# Side-chain substitutions in a minibinder against a YdcF family protein

The target was a YdcF family protein from a Flavobacteriales bacterium.

Target sequence: MVEEEGILGRSRTNYPSWAKALFILALLAGLMFWQREPLLRALGNNLITEDPLAHVDAVLVLGGSAIDRGSEAARLYSKGISEHFVFTGAPVPNDLAALGIDSTEAQCTRNIAVVKGIPVELTTALDKGTSTWEEAEALLDWSSQVGTDTVMIVSNRFHLRRVRFVFKERFNNAGITLLLHGAPASSFDESTWWTSEEGLIMLNNEYVKLAYYHLKY

Starting binder sequence: ESPYSMEMKKFGEKYKIDQILPLEEENKYRVKLKNKKTGKKYIADVEFDEDDRDKYEVTMYPEDDPDDIVELSDKEAYVIAKVVKYFFFGQ

Nothing here was measured; every structure and every effect on binding was computed.

Candidate 1. Think of glycine in place of the binder's Gln19 as a large downgrade to predicted binding. Gln19, in the first strand, had only grazed target Ser103, and glycine made no lasting contact. Nearby, binder Lys16 lost its hold on target Gly100, and binder Ile17 lost its backbone hydrogen bond to target Asp102. Glycine's flexibility may have loosened the strand. The starting design remained the incumbent, the best so far.

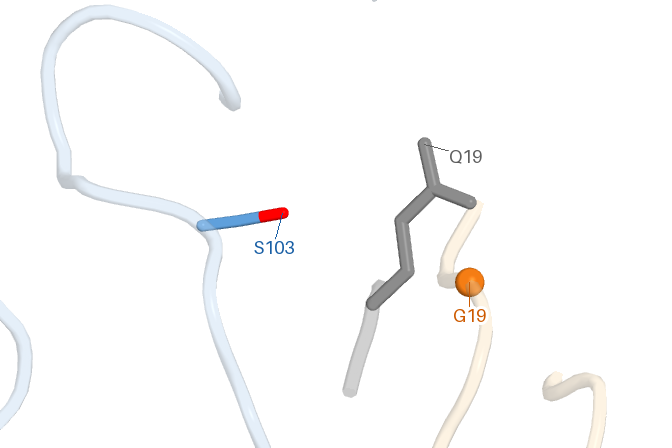
Glycine in place of binder Gln19 near target Ser103, with the old side chain gray, the new residue orange and the target blue. Dashes in these pictures mark polar contacts in a single prediction; the text follows the consensus of the predictions, so the two can differ.

Candidate 2. Here phenylalanine in place of Glu26 and glutamate in place of Arg53, both in binder loops, sharply lowered predicted binding. Glu26 had formed a salt bridge with target Lys116, and Arg53 a hydrogen bond with target Ser186. The candidate could not be placed reliably on the target. Removing one charge and reversing another probably cost polar anchors, though the effects could not be separated.

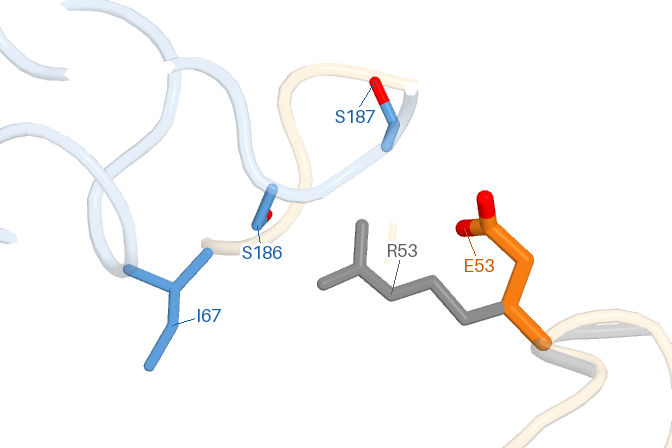
Glutamate in place of binder Arg53, overlaid on the incumbent's pose, with target Ile67, Ser186 and Ser187.

Candidate 3. The binder with glutamate in place of Asp18 and tryptophan in place of Tyr29 showed a loss of predicted affinity. Asp18, in the first strand, sat near the similarly negative target Asp102, and glutamate preserved that mismatch. In the second strand, Tyr29 had brushed target Ile67 and Ile112, whereas tryptophan brushed only Ile67. Binder Lys16 also stopped resting against target Gly100. These small changes did not clearly explain the loss.

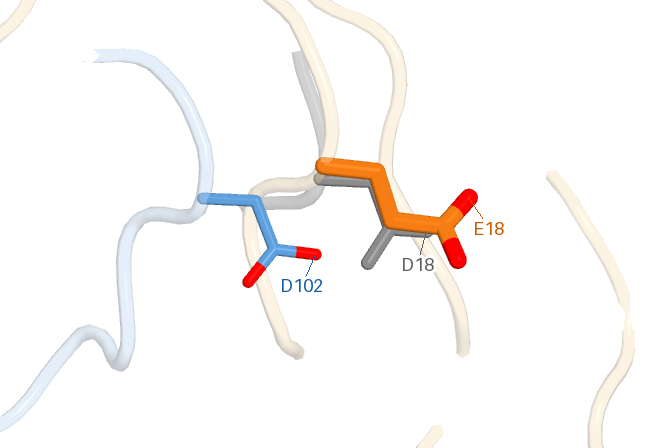
Glutamate in place of binder Asp18, beside target Asp102.

Candidate 4. When threonine in place of Lys16 and methionine in place of Phe89 were introduced into the incumbent, predicted binding declined steeply. From the first strand, Lys16 had hydrogen-bonded to the backbone of target Gly100 and formed a salt bridge with target Asp102. Short, uncharged threonine merely skimmed target Leu99 and Gly100. In the second helix, methionine kept phenylalanine's contact with target Ile67, so losing the lysine seemed the likelier cause, although it was not tested alone.

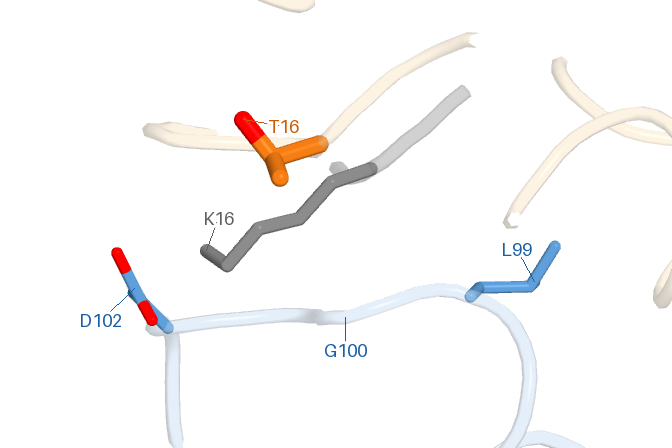
Threonine in place of binder Lys16, with target Leu99, Gly100 and Asp102.

Candidate 5. Think of aspartate in place of the binder's Phe88 as a severe downgrade to modelled binding. This second-helix residue had laid its ring against target Ala66, Cys108 and Ile112, while its backbone hydrogen-bonded to target Ser65, Ala66 and Ile67. With aspartate, no dependable bound arrangement emerged. A charged group is costly to strip of water, which probably made it a poor match for this nonpolar patch.

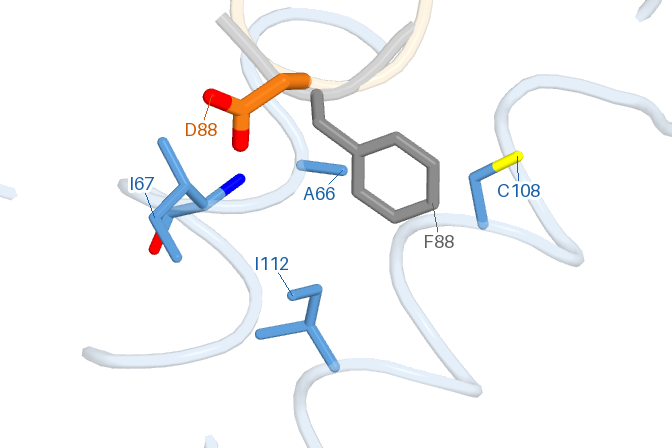
Aspartate in place of binder Phe88, overlaid on the incumbent's pose, with target Ala66, Ile67, Cys108 and Ile112.

Candidate 6. Here leucine in place of Val83 and glycine in place of Tyr86, both in the binder's second helix, greatly lowered predicted binding. Val83 had touched target Ile101, while Tyr86 had leaned on target Pro93 and Leu96 and hydrogen-bonded to target Glu105. The candidate's position on the target was uncertain. Glycine removed both ring and hydroxyl and tends to weaken helices, but crowding by the larger leucine could also have contributed.

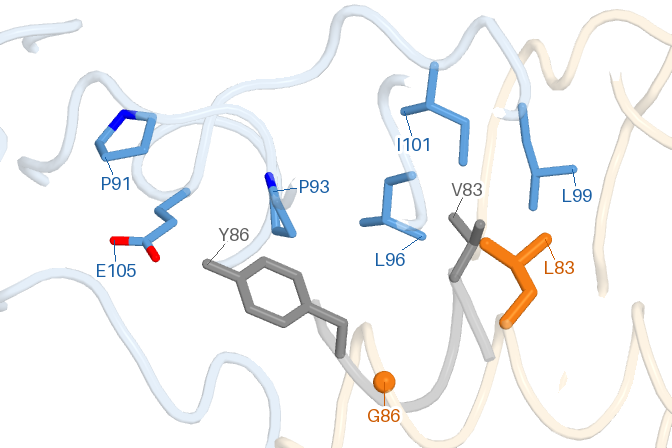
Leucine in place of binder Val83 and glycine in place of binder Tyr86, with target Pro93, Leu96, Ile101 and Glu105.

Candidate 7. The binder with lysine in place of Glu26 showed a large loss of predicted affinity, and no trustworthy complex was found. The substitution put a positive charge where the loop had offered a negative partner to target Lys116. Attraction presumably turned to repulsion, suggesting that the charge at this position mattered.

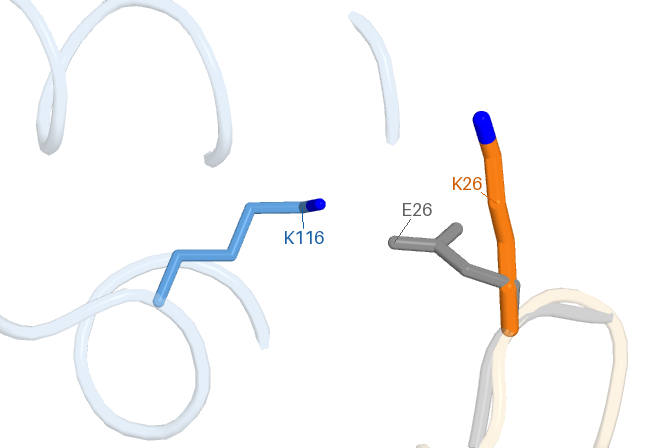
Lysine in place of binder Glu26, overlaid on the incumbent's pose, with target Lys116.

Candidate 8. When aspartate in place of Glu24 was introduced into the incumbent, computed binding declined sharply. This loop residue had only grazed target Val115, and aspartate found no stable partner, yet the whole binder shifted. Binder Met8 moved from target Leu96 to Leu99, which binder Lys9 also reached and binder Phe11 left. Binder Lys36 gained a salt bridge to target Asp102, while binder Lys16 lost its hydrogen bond to target Gly100. The local contacts did not explain why so small a substitution moved so much.

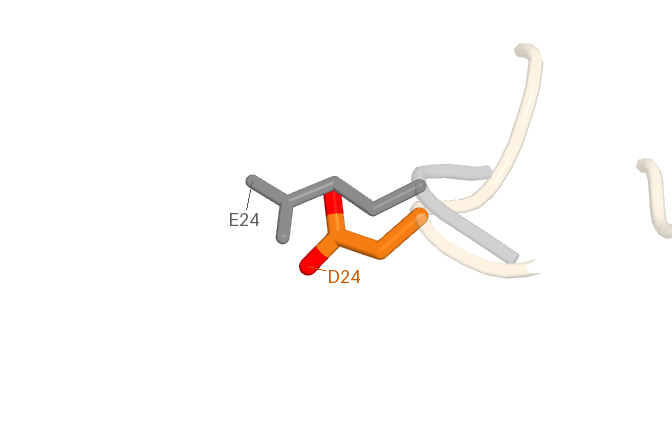
Aspartate in place of binder Glu24, with the incumbent overlaid on the new pose and no target residue near enough to draw.

Candidate 9. Think of phenylalanine in place of the binder's Leu21 as a major downgrade to expected binding. Leu21, in the first strand, had made only glancing contact with target Asn111, but the candidate had no convincing placement on the target. So faint a contact could not account for this; the rigid ring may have fitted poorly within the binder itself.

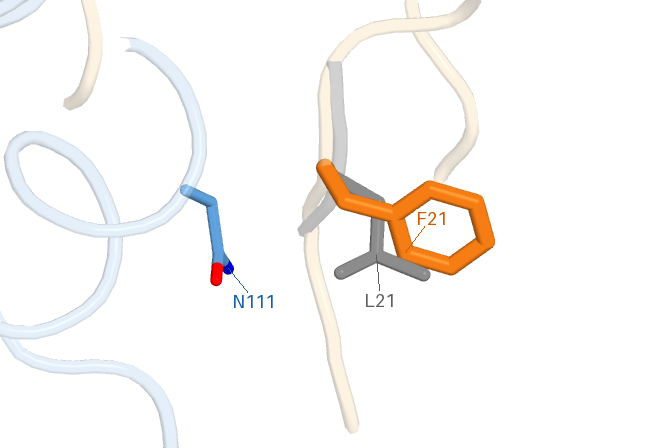
Phenylalanine in place of binder Leu21, overlaid on the incumbent's pose, with target Asn111.

Candidate 10. Here proline in place of binder Glu26 and isoleucine in place of binder Phe88 lowered predicted binding by a wide margin. No reliable complex emerged. Proline could not maintain the salt bridge to target Lys116 and would constrain the loop, while isoleucine offered less surface to target Ala66, Cys108 and Ile112. Either or both could have been responsible.

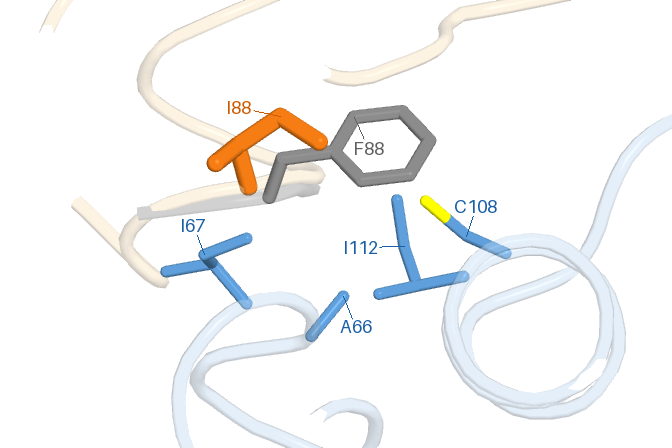
Isoleucine in place of binder Phe88, with target Ala66, Ile67, Cys108 and Ile112.

Candidate 11. The binder with serine in place of Lys16 and phenylalanine in place of Lys36 showed a heavy loss of predicted affinity. Serine gave up lysine's interactions with target Gly100 and Asp102 and only brushed target Leu99. Lys36, in a loop, had lightly touched target Ala98, and phenylalanine made no consistent contact. Like candidate 4, this pointed toward a long, positive side chain at position 16, again without isolating it.

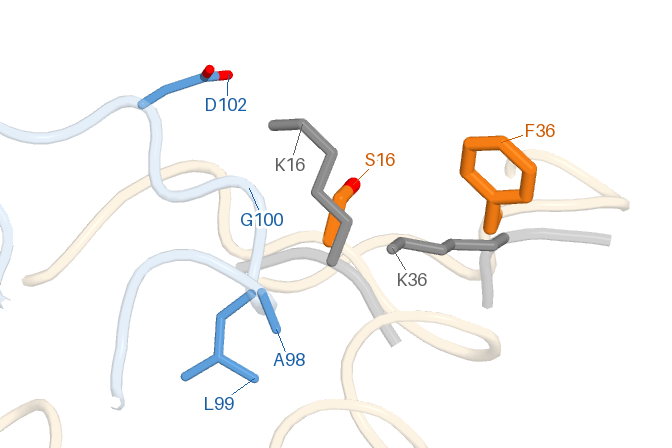
Serine in place of binder Lys16 and phenylalanine in place of binder Lys36, with target Ala98, Leu99, Gly100 and Asp102.

Candidate 12. When isoleucine in place of Phe88 was introduced into the incumbent alone, predicted binding declined greatly. Isoleucine kept the backbone hydrogen bonds and lay against target Ile67 and Ile112, but lost the ring's packing with target Ala66 and Cys108. Despite some new contacts elsewhere, binder Ile17 came away from target Leu99, and binder Lys16 lost its hydrogen bond to target Gly100. The site apparently needed the ring's shape as well as its hydrophobicity.

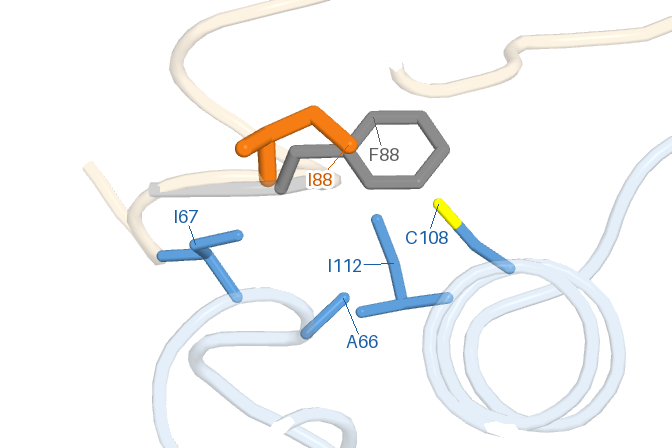
Isoleucine in place of binder Phe88, among target Ala66, Ile67, Cys108 and Ile112.

Candidate 13. Think of aspartate in place of the binder's Glu26 as an upgrade to predicted binding. The shorter acid kept the salt bridge to target Lys116 and also settled against target Ile67. Binder Tyr86 gained packing with target Glu105, and binder Gln91 a hydrogen bond to target Glu198. Unlike phenylalanine, lysine or proline, aspartate preserved the negative charge, and its shorter reach may have seated the loop more snugly. This candidate replaced the starting design as the incumbent.

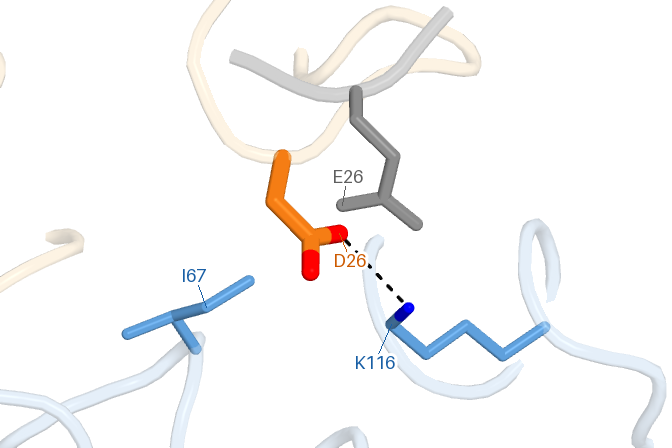
Aspartate in place of binder Glu26, with target Ile67 and Lys116.

Candidate 14. Here tyrosine in place of binder Met8 and methionine in place of binder Phe87 lowered modelled binding. In the first helix, tyrosine kept the contact with target Leu96 and added target Asp95. In the second, methionine reached target Val92 and Ser103 but lost Phe87's packing with target Ile101 and Glu105 and its backbone hydrogen bond to target Ala66. The binder's first strand also lost hydrogen bonds to target Asp102 and Ser103. The missing ring was a plausible but unproven cause, and neither substitution was kept.

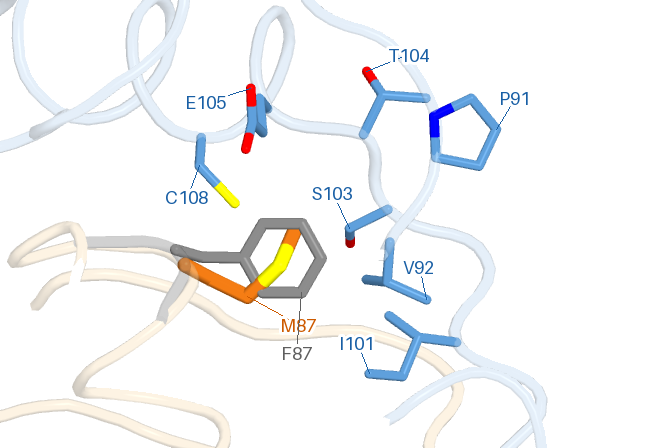
Methionine in place of binder Phe87, with target Val92, Ile101, Ser103, Thr104, Glu105 and Cys108.

Candidate 15. The binder with isoleucine in place of Met8 and valine in place of Ile20 showed a gain in predicted affinity. Where methionine had rested on target Leu96, isoleucine engaged target Asp95, Leu96 and Leu99. In the first strand, valine preserved the packing and backbone hydrogen bond with target Ser103. Binder Gln91 lost its bond to target Glu198. Broader nonpolar contact at position 8 may have helped, though valine's share was unknown. Both substitutions joined Asp26 in the incumbent.

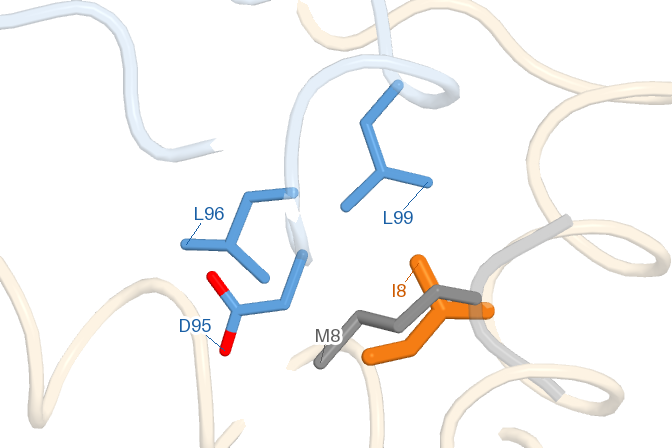
Isoleucine in place of binder Met8, with target Asp95, Leu96 and Leu99.

Candidate 16. When alanine in place of Glu24 and leucine in place of Phe87 were introduced into the incumbent, predicted binding declined. Alanine grazed target Val115 much as glutamate had. Leucine still met target Ile101 and Cys108, but lost target Ser103, Thr104 and Glu105 and the backbone bond to target Ala66. Binder Lys16 and Ile17 also lost their polar links to target Asp102. As in candidate 14, a nonaromatic side chain seemed to fill the site less well, though the accompanying substitution could have mattered. Neither was kept.

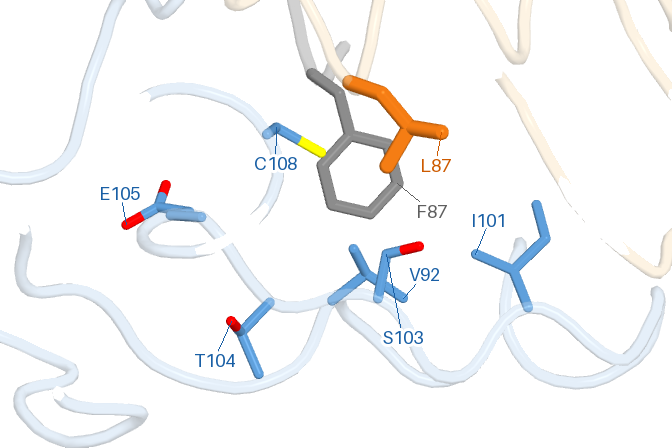
Leucine in place of binder Phe87, with target Val92, Ile101, Ser103, Thr104, Glu105 and Cys108.

The best design was candidate 15, carrying isoleucine in place of Met8, valine in place of Ile20 and aspartate in place of Glu26. It was predicted to bind far better than the start, and its interface was modelled with confidence.

Final binder sequence: ESPYSMEIKKFGEKYKIDQVLPLEEDNKYRVKLKNKKTGKKYIADVEFDEDDRDKYEVTMYPEDDPDDIVELSDKEAYVIAKVVKYFFFGQ

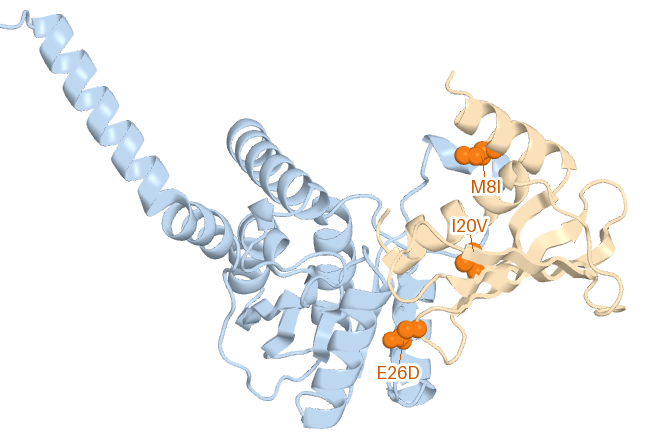
The whole final complex, with the target pale blue, the binder pale orange and the side chains that differ from the start as orange spheres.

For this target, the predictions favored aromatic side chains on the binder's second helix: Phe88 against target Ala66, Cys108 and Ile112, and probably Phe87 against target Ile101 and Cys108 and Tyr86 against target Pro93 and Leu96. Nonpolar binder residues Ile8, Phe11, Ile17, Val79 and Val83 covered target Leu96, Leu99 and Ile101, while the first strand's backbone bonded to the target through Ile17 and Val20. The favored charges were a short acid at binder position 26, facing target Lys116, and, less certainly, lysine at binder position 16, facing target Asp102.

The predictions argued against replacing those aromatic rings, removing or reversing those charges, and putting glycine in the contacting strand or helix. They also favored caution at binder positions 19, 21 and 24, where single substitutions were costly even though the original side chains scarcely met the target.